# Shaping a nanobody against a Ner DNA-binding domain

How does a binder grip a surface with so few large side chains at its centre? This site, on a Ner winged helix-turn-helix DNA-binding domain-containing protein from Pseudomonadota, offers alanines, glycines and exposed backbone, alongside a few larger hydrophobic and charged groups. A partner must fit closely against the small residues while accommodating the polar ones.

Target sequence: MRQHQRIKASLQLRGTSLSAIARQLEVRASTVTTVSQGLRRSERIESAIAGALGLAPRDLWPERYQQRTEGEAPQ

Starting nanobody: QVQLVESGGGLVQAGGSLRLSCAASGFLLDVFNAAWFRRAPGKEREFVAAITGVRGNTYYADSVKGRFTISRDHAKNTVSLQMNSLRPEDTAVYYCAAVLFLRGSVSAPESYQYWGQGTRVTVSA

This is the structural model for those sequences.
Amino acid sequence: MRQHQRIKASLQLRGTSLSAIARQLEVRASTVTTVSQGLRRSERIESAIAGALGLAPRDLWPERYQQRTEGEAPQ
Amino acid sequence: QVQLVESGGGLVQAGGSLRLSCAASGFLLDVFNAAWFRRAPGKEREFVAAITGVRGNTYYADSVKGRFTISRDHAKNTVSLQMNSLRPEDTAVYYCAAVLFLRGSVSAPESYQYWGQGTRVTVSA
């Protein structure tokens, strides 16, 4: 939930929104919101949210993308 | 940081073909508007091709139309440029670019946020 609020604020500072992302992907705004809130997973929507912020999905949700660290030593 | 990586460049004779690929790790590239640009020695960066929107609309520079094809591969998470009937004037470093929201011209480099380091294509006479 705290990450969701940070995402919304960061998108607003960049002149966009979760609703604009929903329009771009041709999905319901509620689906994008639900993914941002952590209540639903979608790699497609997560990639779009992170991409709008200049980040990778792993930068926003490290715990969701732990499989992408299998080839790296524990840090 | 998000990075695009191009591959498939090399040396080829005129009339030949090459296929360039652009990959991203950590996110699904096919949700982005994507383009290929190129820079020949002594010249400005020039638009080559773009694939945009969920529908995958394509755009081409006049100089490559009918010879080059841009495409997406969701399964491989790549954007590709098939280059046929290559000419010496196609010699350049080819760059992949992407942006979620395309707010300017599809052919303007400033419209794109993510860039690769480029892959060199040399077409010999």
């Amino acid at each position: 939930m705290r990450q969701h609020q940070r995402i919304k604020a960061s998108l607003q500072l960049r002149g966009t929104s979760l609703s604009a992302i929903a329009r771009q992907l041709e999905v319901r705004a509620s689906t994008v919101t639900t993914v941002s809130q952590g209540l639903r997973r979608s790699e497609r929507i997560e990639s779009a949210i992170a991409g709008a912020l200049g980040l990778a999905p792993r930068d926003l949700w490290p715990e969701r993308y732990q499989q992408r660290t299998e080839g790296e030593a524990p840090q | 940081q998000v990075q695009l990586v191009e591959s498939g460049g090399g040396l080829v004779q005129a009339g030949g073909s090459l296929r360039l690929s652009c990959a991203a790790s950590g996110f699904l590239l096919d949700v982005f508007n994507a383009a290929w640009f190129r820079r020949a020695p002594g010249k400005e960066r020039e638009f080559v091709a773009a694939i945009t929107g969920v529908r995958g609309n394509t755009y081409y520079a006049d100089s490559v139309k009918g010879r080059f094809t841009i495409s997406r591969d969701h399964a491989k998470n790549t954007v590709s440029l098939q280059m046929n009937s290559l000419r010496p004037e196609d010699t350049a470093v080819y760059y992949c670019a992407a942006v979620l929201f395309l707010r300017g011209s599809v052919s303007a480099p400033e419209s794109y946020q993510y860039w690769g380091q480029g892959t060199r294509v040399t077409v010999s006479a």

Numbering runs sequentially along each chain, without an antibody scheme. All structures and effects here are computed predictions, and no binding has been measured.

At the start, the binder's CDR1 loop lies along the target helix spanning E43 to A52, CDR2 meets target L25 and E26, and CDR3 reaches both target Q24 and G51. Each variant alters the baseline, the best design so far, and its replacements carry forward only if it improves on that design.

## V31L and Y114W

What do V31L and Y114W do to affinity?

Result: They sharply reduce predicted affinity. Binder V31 sits against target L25, R44 and A48, while binder Y114 hydrogen-bonds to the backbone of target G51. Larger side chains may fit neither spot, but the variant has no reliable pose to inspect.

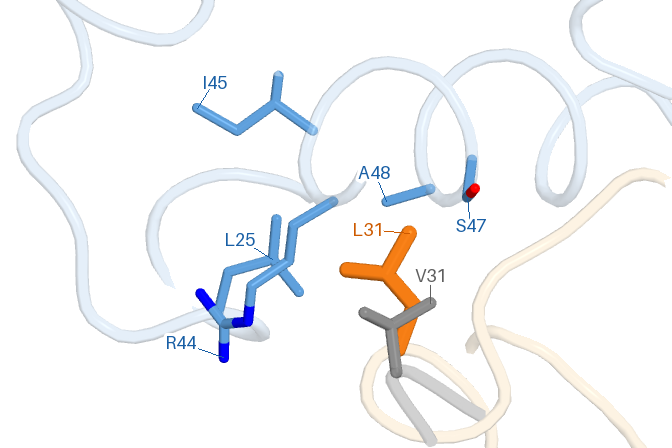
V31L overlaid on the baseline pose, with the old side chain gray, the new orange, and target L25, R44 and A48 blue. The close-ups each come from a single predicted structure, whose polar contacts are dashed; only those that persist from model to model count as bonds in the text.

## L100I and Q113Y

If I introduce L100I and Q113Y, what happens to binding?

Result: Predicted binding increases, and this becomes the baseline. In CDR3, I100 keeps the backbone hydrogen bond to target Q24 and adds target G51 to its contacts with A48 and A52. Binder Y113 rests on target G54, which glutamine only brushed. Either replacement may help by covering an exposed glycine.

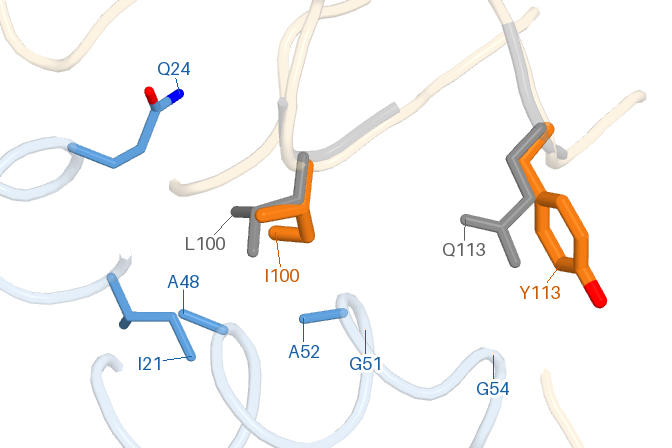
L100I and Q113Y beside target Q24, A48, G51, A52 and G54.

## V31N and F101L

Would a variant with V31N and F101L beat the baseline?

Result: Probably not; it is predicted to fall far short, with no convincing placement. Asparagine brings a polar amide to valine's largely nonpolar contacts. Leucine removes the CDR3 ring spanning target T16, A20, I21, Q24 and A52. Either could be costly.

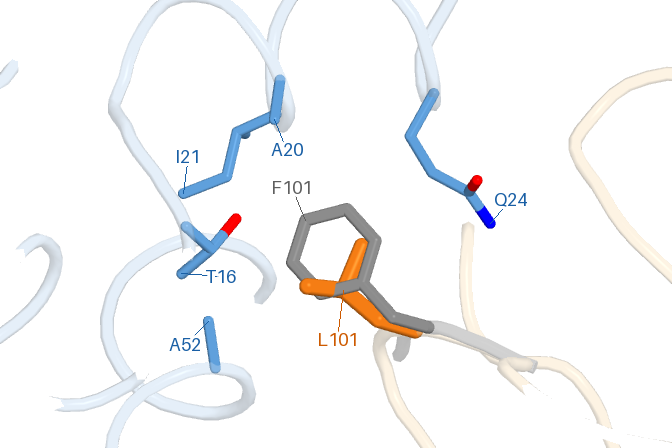
F101L overlaid on the baseline pose near target T16, A20, I21, Q24 and A52.

## F27I and F101V

Does the F27I and F101V variant hold on more tightly?

Result: Seemingly not; its modelled grip loosens. In CDR1, F27 lies against target S47 and P57, whereas isoleucine only grazes the surface. Binder V101 retains just target A20 and I21. Elsewhere, target Q24 loses its hydrogen bond to binder I100 and gains one to binder N33, suggesting that the interface shifts around the smaller side chains.

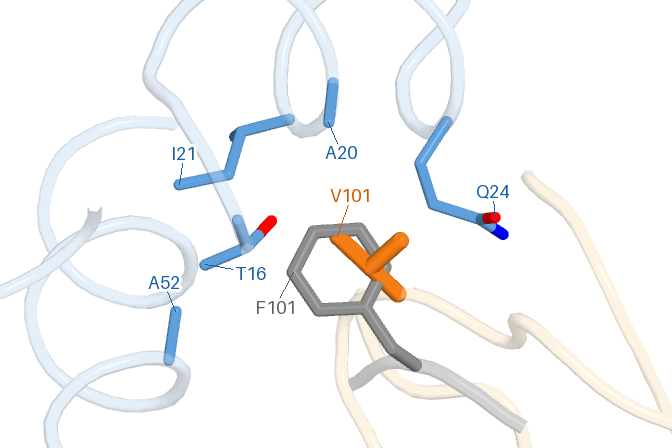
F101V with target T16, A20, I21, Q24 and A52.

## I100L and R103Q

How do I100L and R103Q affect the bound state?

Result: It is destabilised in the prediction. Leucine keeps the backbone bond to target Q24 but gives up target G51. Also in CDR3, R103 skims target R14, G15 and T16, while glutamine makes no lasting contact. Both losses may contribute.

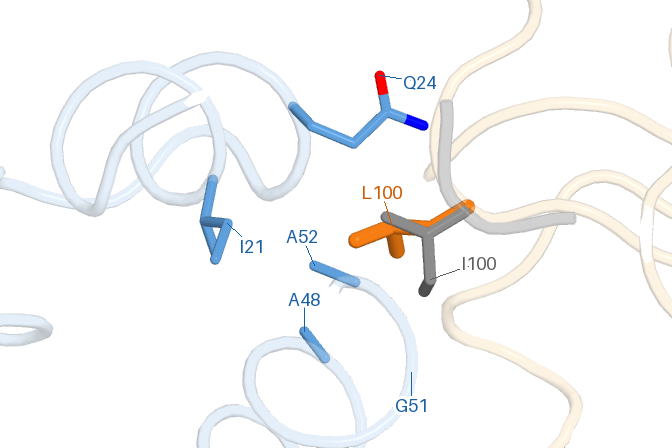
I100L near target Q24, A48, G51 and A52.

## F32V and F101Y

A basic question: what do F32V and F101Y do to affinity?

Result: They lower computed affinity greatly, leaving no dependable pose. Valine may be too short to reach target G51 as F32 does from CDR1. Tyrosine adds a hydroxyl to the binder's ring at 101, which may lack a partner among mostly nonpolar contacts.

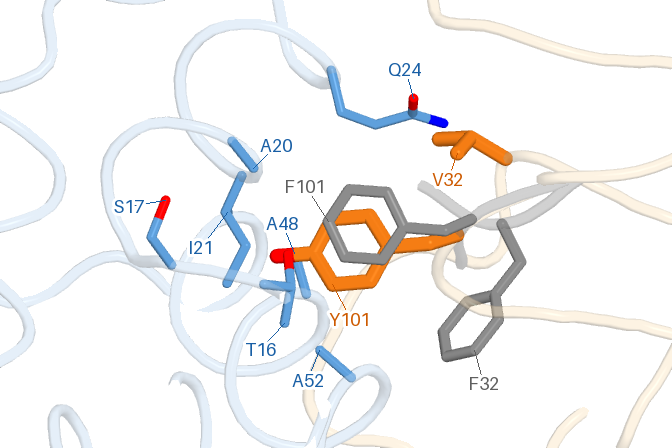
F101Y and F32V overlaid on the baseline pose near target T16, A20, I21, Q24 and A48.

## L28F and R55K

Suppose I introduce L28F and R55K. What happens to binding?

Result: Expected binding drops steeply, and the placement becomes uncertain. Binder L28 lies against target E43 and R44, where a rigid ring may not fit. Binder R55 forms a salt bridge with target E26; lysine preserves the charge but lacks arginine's broad hydrogen-bonding group.

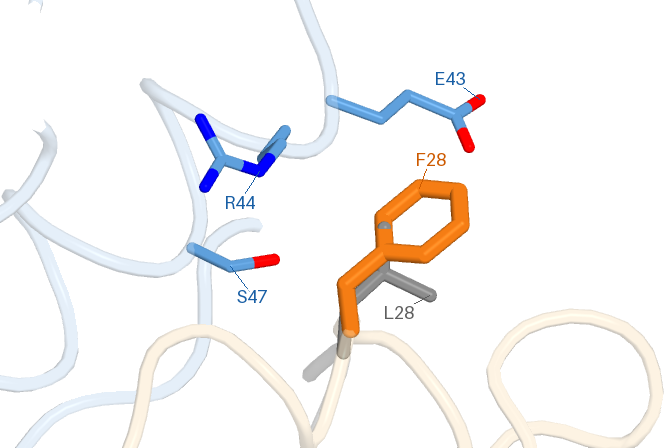
L28F beside target E43, R44 and S47.

## V54L and R55N

If built, would the V54L and R55N variant outbind the baseline?

Result: Probably not; the prediction is far weaker, with no trustworthy pose. Neutral asparagine cannot keep the salt bridge to target E26, and leucine may crowd the spot where binder V54 meets target L25 and E26.

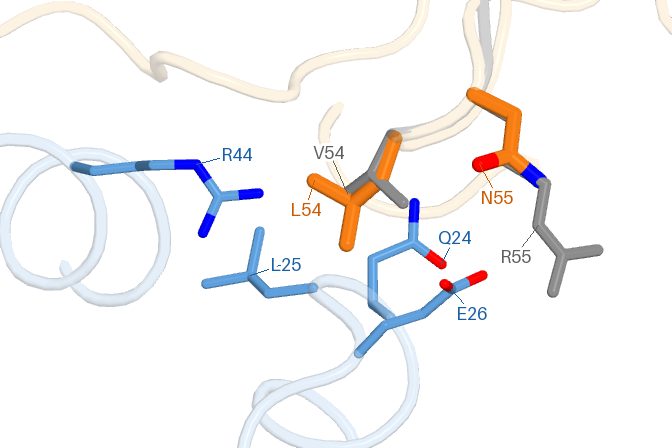
V54L and R55N overlaid on the baseline pose near target Q24, L25 and E26.

## F101L and R103S

Do F101L and R103S tighten the hold on the target?

Result: Seemingly not; the predicted hold weakens. Leucine preserves most of the ring's contacts but misses target A52, and serine loses arginine's glancing contacts. Since F101L still allows a pose here, V31N may account for much of the earlier, larger loss.

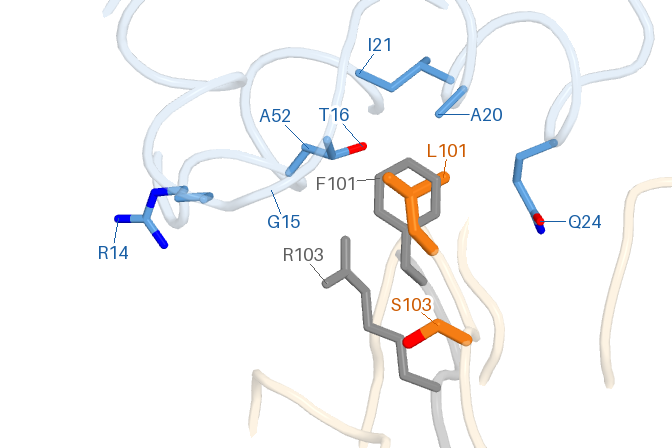
F101L and R103S with target R14, T16, A20, I21 and A52.

## L28N and V54R

How would you characterise the impact of L28N and V54R?

Result: The modelled bound state is strongly destabilised, and no clear arrangement emerges. Both replacements put polar groups where hydrophobic ones lie, at target E43 and R44 for binder L28, and target L25 and E26 for binder V54. Any attraction between arginine and that E26 appears insufficient.

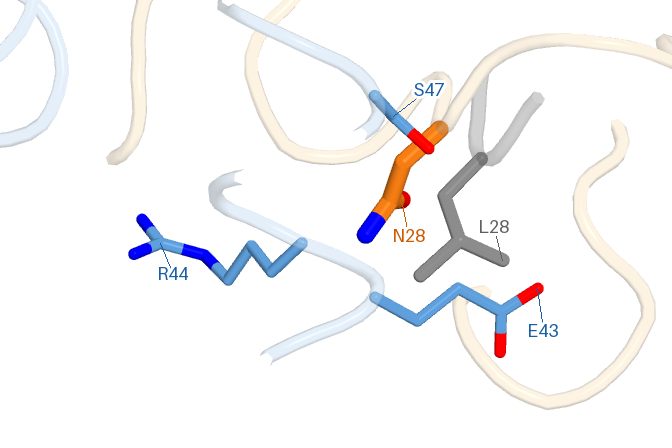
L28N overlaid on the baseline pose near target E43, R44 and S47.

## G26L and G53P

What do G26L and G53P do to affinity?

Result: They raise predicted affinity, and both join the baseline. In CDR1, L26 settles against target A56 and R58, where glycine hardly reached the surface. In CDR2, P53 gains contact with target Q24. Replacing flexible glycines may also make the loops cheaper to order on binding.

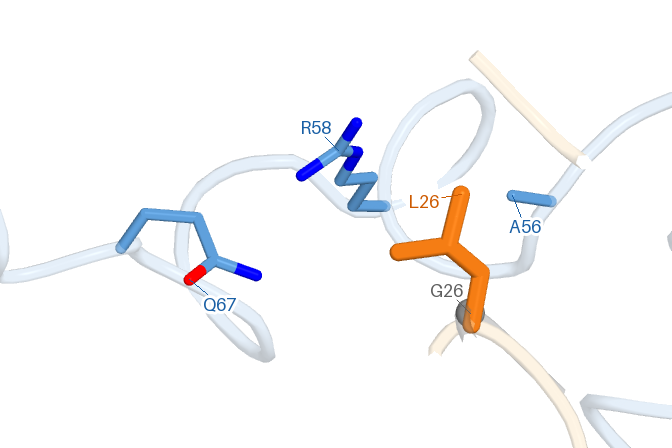
G26L beside target A56, R58 and Q67.

## I100L and Y113Q

I plan to introduce I100L and Y113Q. What happens to binding?

Result: Computed binding decreases drastically, with no credible pose. Restoring these starting residues presumably gives up isoleucine's contact with target G51 and tyrosine's with target G54. This supports the pair without separating their contributions.

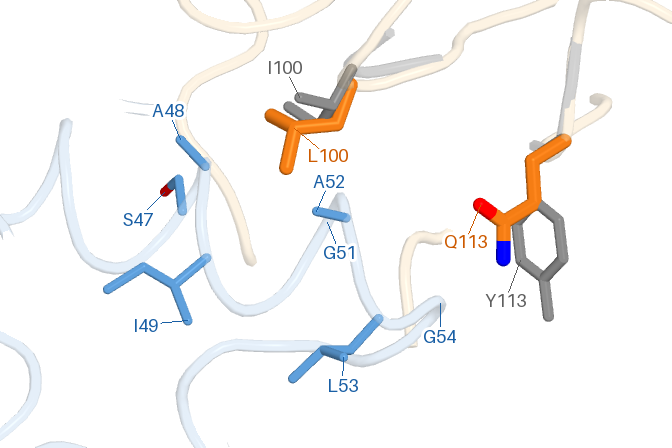
I100L and Y113Q overlaid on the baseline pose near target A48, G51, A52 and G54.

## V54P and F101P

Would a variant carrying V54P and F101P beat the baseline?

Result: Probably not; it is expected to trail badly and cannot be placed reliably. Proline removes a backbone NH and restricts loop shape. That could disturb CDR2 at target L25 and E26, while CDR3 also loses its ring against target A20 and I21.

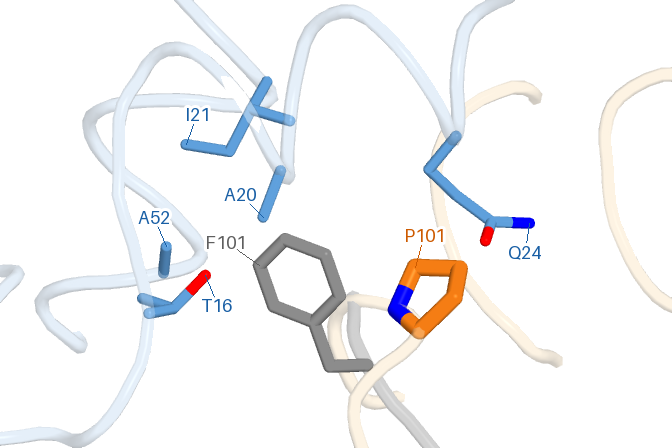
F101P near target T16, A20, I21, Q24 and A52.

## L26V and Y114R

Does the L26V and Y114R variant grip more tightly?

Result: Seemingly not; its predicted grip is far looser and its position unclear. Baseline Y114 covers target G51 and G54 and hydrogen-bonds to the backbone of target G51 and L55, a combination flexible arginine is unlikely to reproduce. Valine may also fall short of target R58.

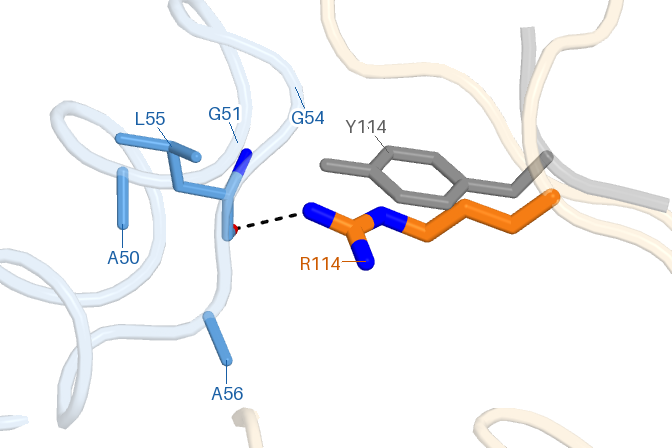
Y114R with target G51, G54 and L55.

## P53Y and Y113L

What is the impact of P53Y and Y113L on the bound state?

Result: It is severely destabilised in the model, without a well-defined pose. Tyrosine may be too bulky where binder P53 meets target Q24, and leucine lacks the flat face that binder Y113 offers target G54.

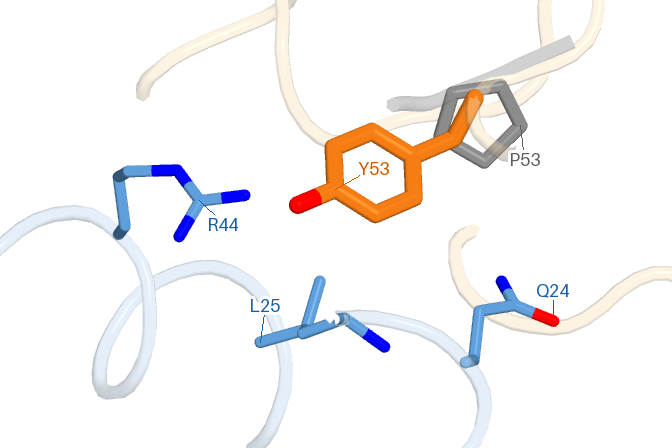
P53Y overlaid on the baseline pose near target Q24, L25 and R44.

## D30S and E110S

What do D30S and E110S do to affinity?

Result: They raise predicted affinity, and the baseline takes both. Neither position, in CDR1 and CDR3 respectively, steadily touches the target before or after, so their contacts do not explain the gain. Removing two negative charges might alter longer-range electrostatics or loop shape.

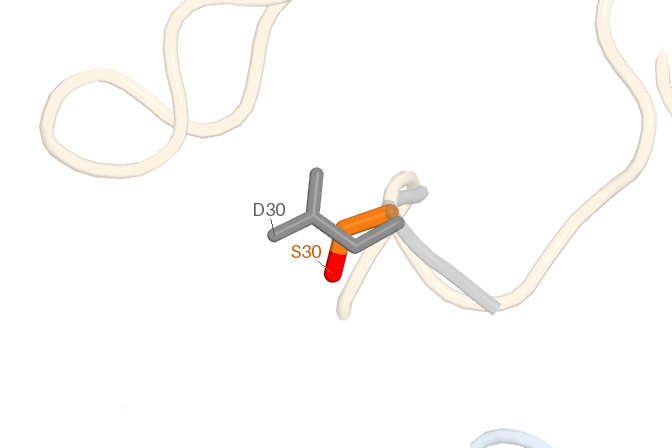
D30S, with no target residue near enough to draw.

## L26G and I100L

If I make L26G and I100L, what happens to binding?

Result: Modelled binding decreases. Glycine gives up the packing against target A56 and R58, although L100 keeps isoleucine's contacts this time. Binder P53 and F101 also lose target Q24 and A52 respectively, and binder R103 loses a hydrogen bond it now makes to the backbone of target R14, suggesting a wider shift.

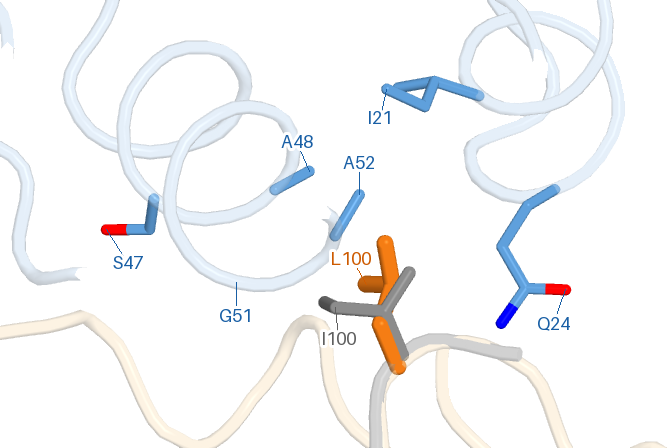
I100L beside target Q24, A48, G51 and A52.

## V54I and Y114T

Assuming it were built, would the V54I and Y114T variant beat the baseline?

Result: Probably not; its predicted binding is far poorer. Isoleucine retains target L25 and E26, but short threonine keeps none of tyrosine's contacts. Binder F27 and P53 also lose target S47 and Q24 respectively. Y114T looks the likelier cause, though no variant isolates it.

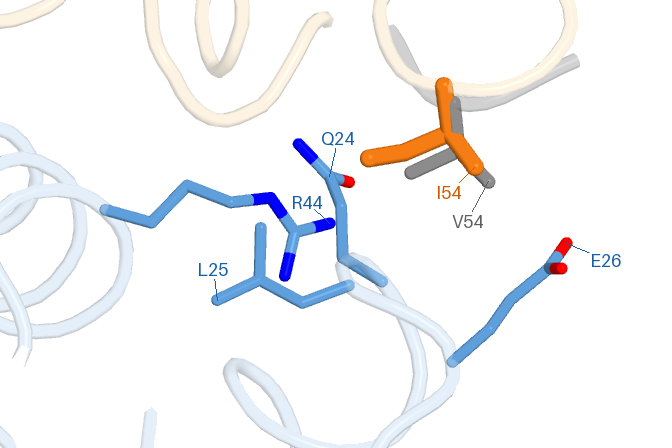
V54I near target Q24, L25 and E26.

## L26G and P53G

Does the L26G and P53G variant hold the target more firmly?

Result: Seemingly not; its computed hold slackens greatly. Binder G26 only skims target A56 and P57, and binder G53 loses target Q24. The reversal supports the value of leucine and proline as a pair.

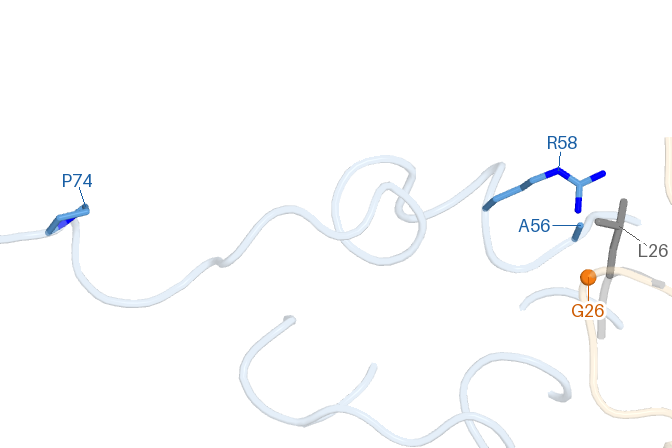
L26G with target A56, R58 and P74.

## What this target wants from a binder

The best design combines G26L, D30S, G53P, L100I, E110S and Q113Y. It is predicted to bind far better than the start, with a confidently modelled interface.

Final sequence: QVQLVESGGGLVQAGGSLRLSCAASLFLLSVFNAAWFRRAPGKEREFVAAITPVRGNTYYADSVKGRFTISRDHAKNTVSLQMNSLRPEDTAVYYCAAVIFLRGSVSAPSSYYYWGQGTRVTVSA

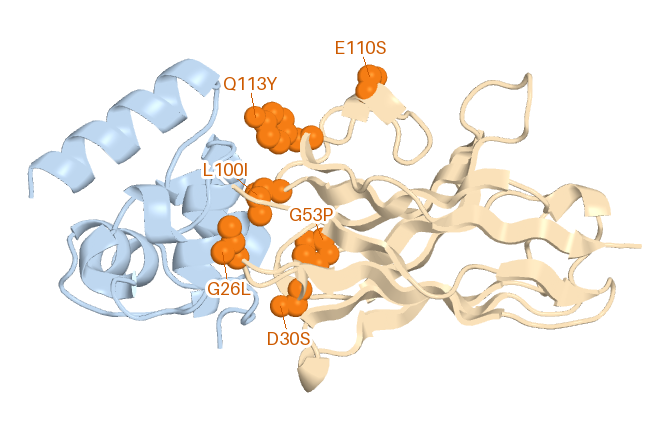
The final complex, with the target pale blue, the binder pale orange and side chains that differ from the start as orange spheres.

The predictions favor close, largely nonpolar coverage of the target's alanines and glycines. In CDR3, that means branched I100 over target A48, G51 and A52, aromatic F101 reaching both target helices there, and Y113 and Y114 against target G54. Hydrogen bonds from the binder's I100 backbone, R103 and Y114 complement this packing.

Around that centre, they favor hydrophobic L26, F27, L28, V31 and F32 in CDR1, compact P53 and V54 in CDR2, and binder R55 opposite target E26. Serines are preferred to the acidic pair at binder positions 30 and 110.

They argue against shrinking the aromatic contacts, adding bulk or polarity at snug hydrophobic positions, replacing the salt-bridging arginine, or restoring the loop glycines. Because every variant makes two replacements, each single-position preference remains an inference.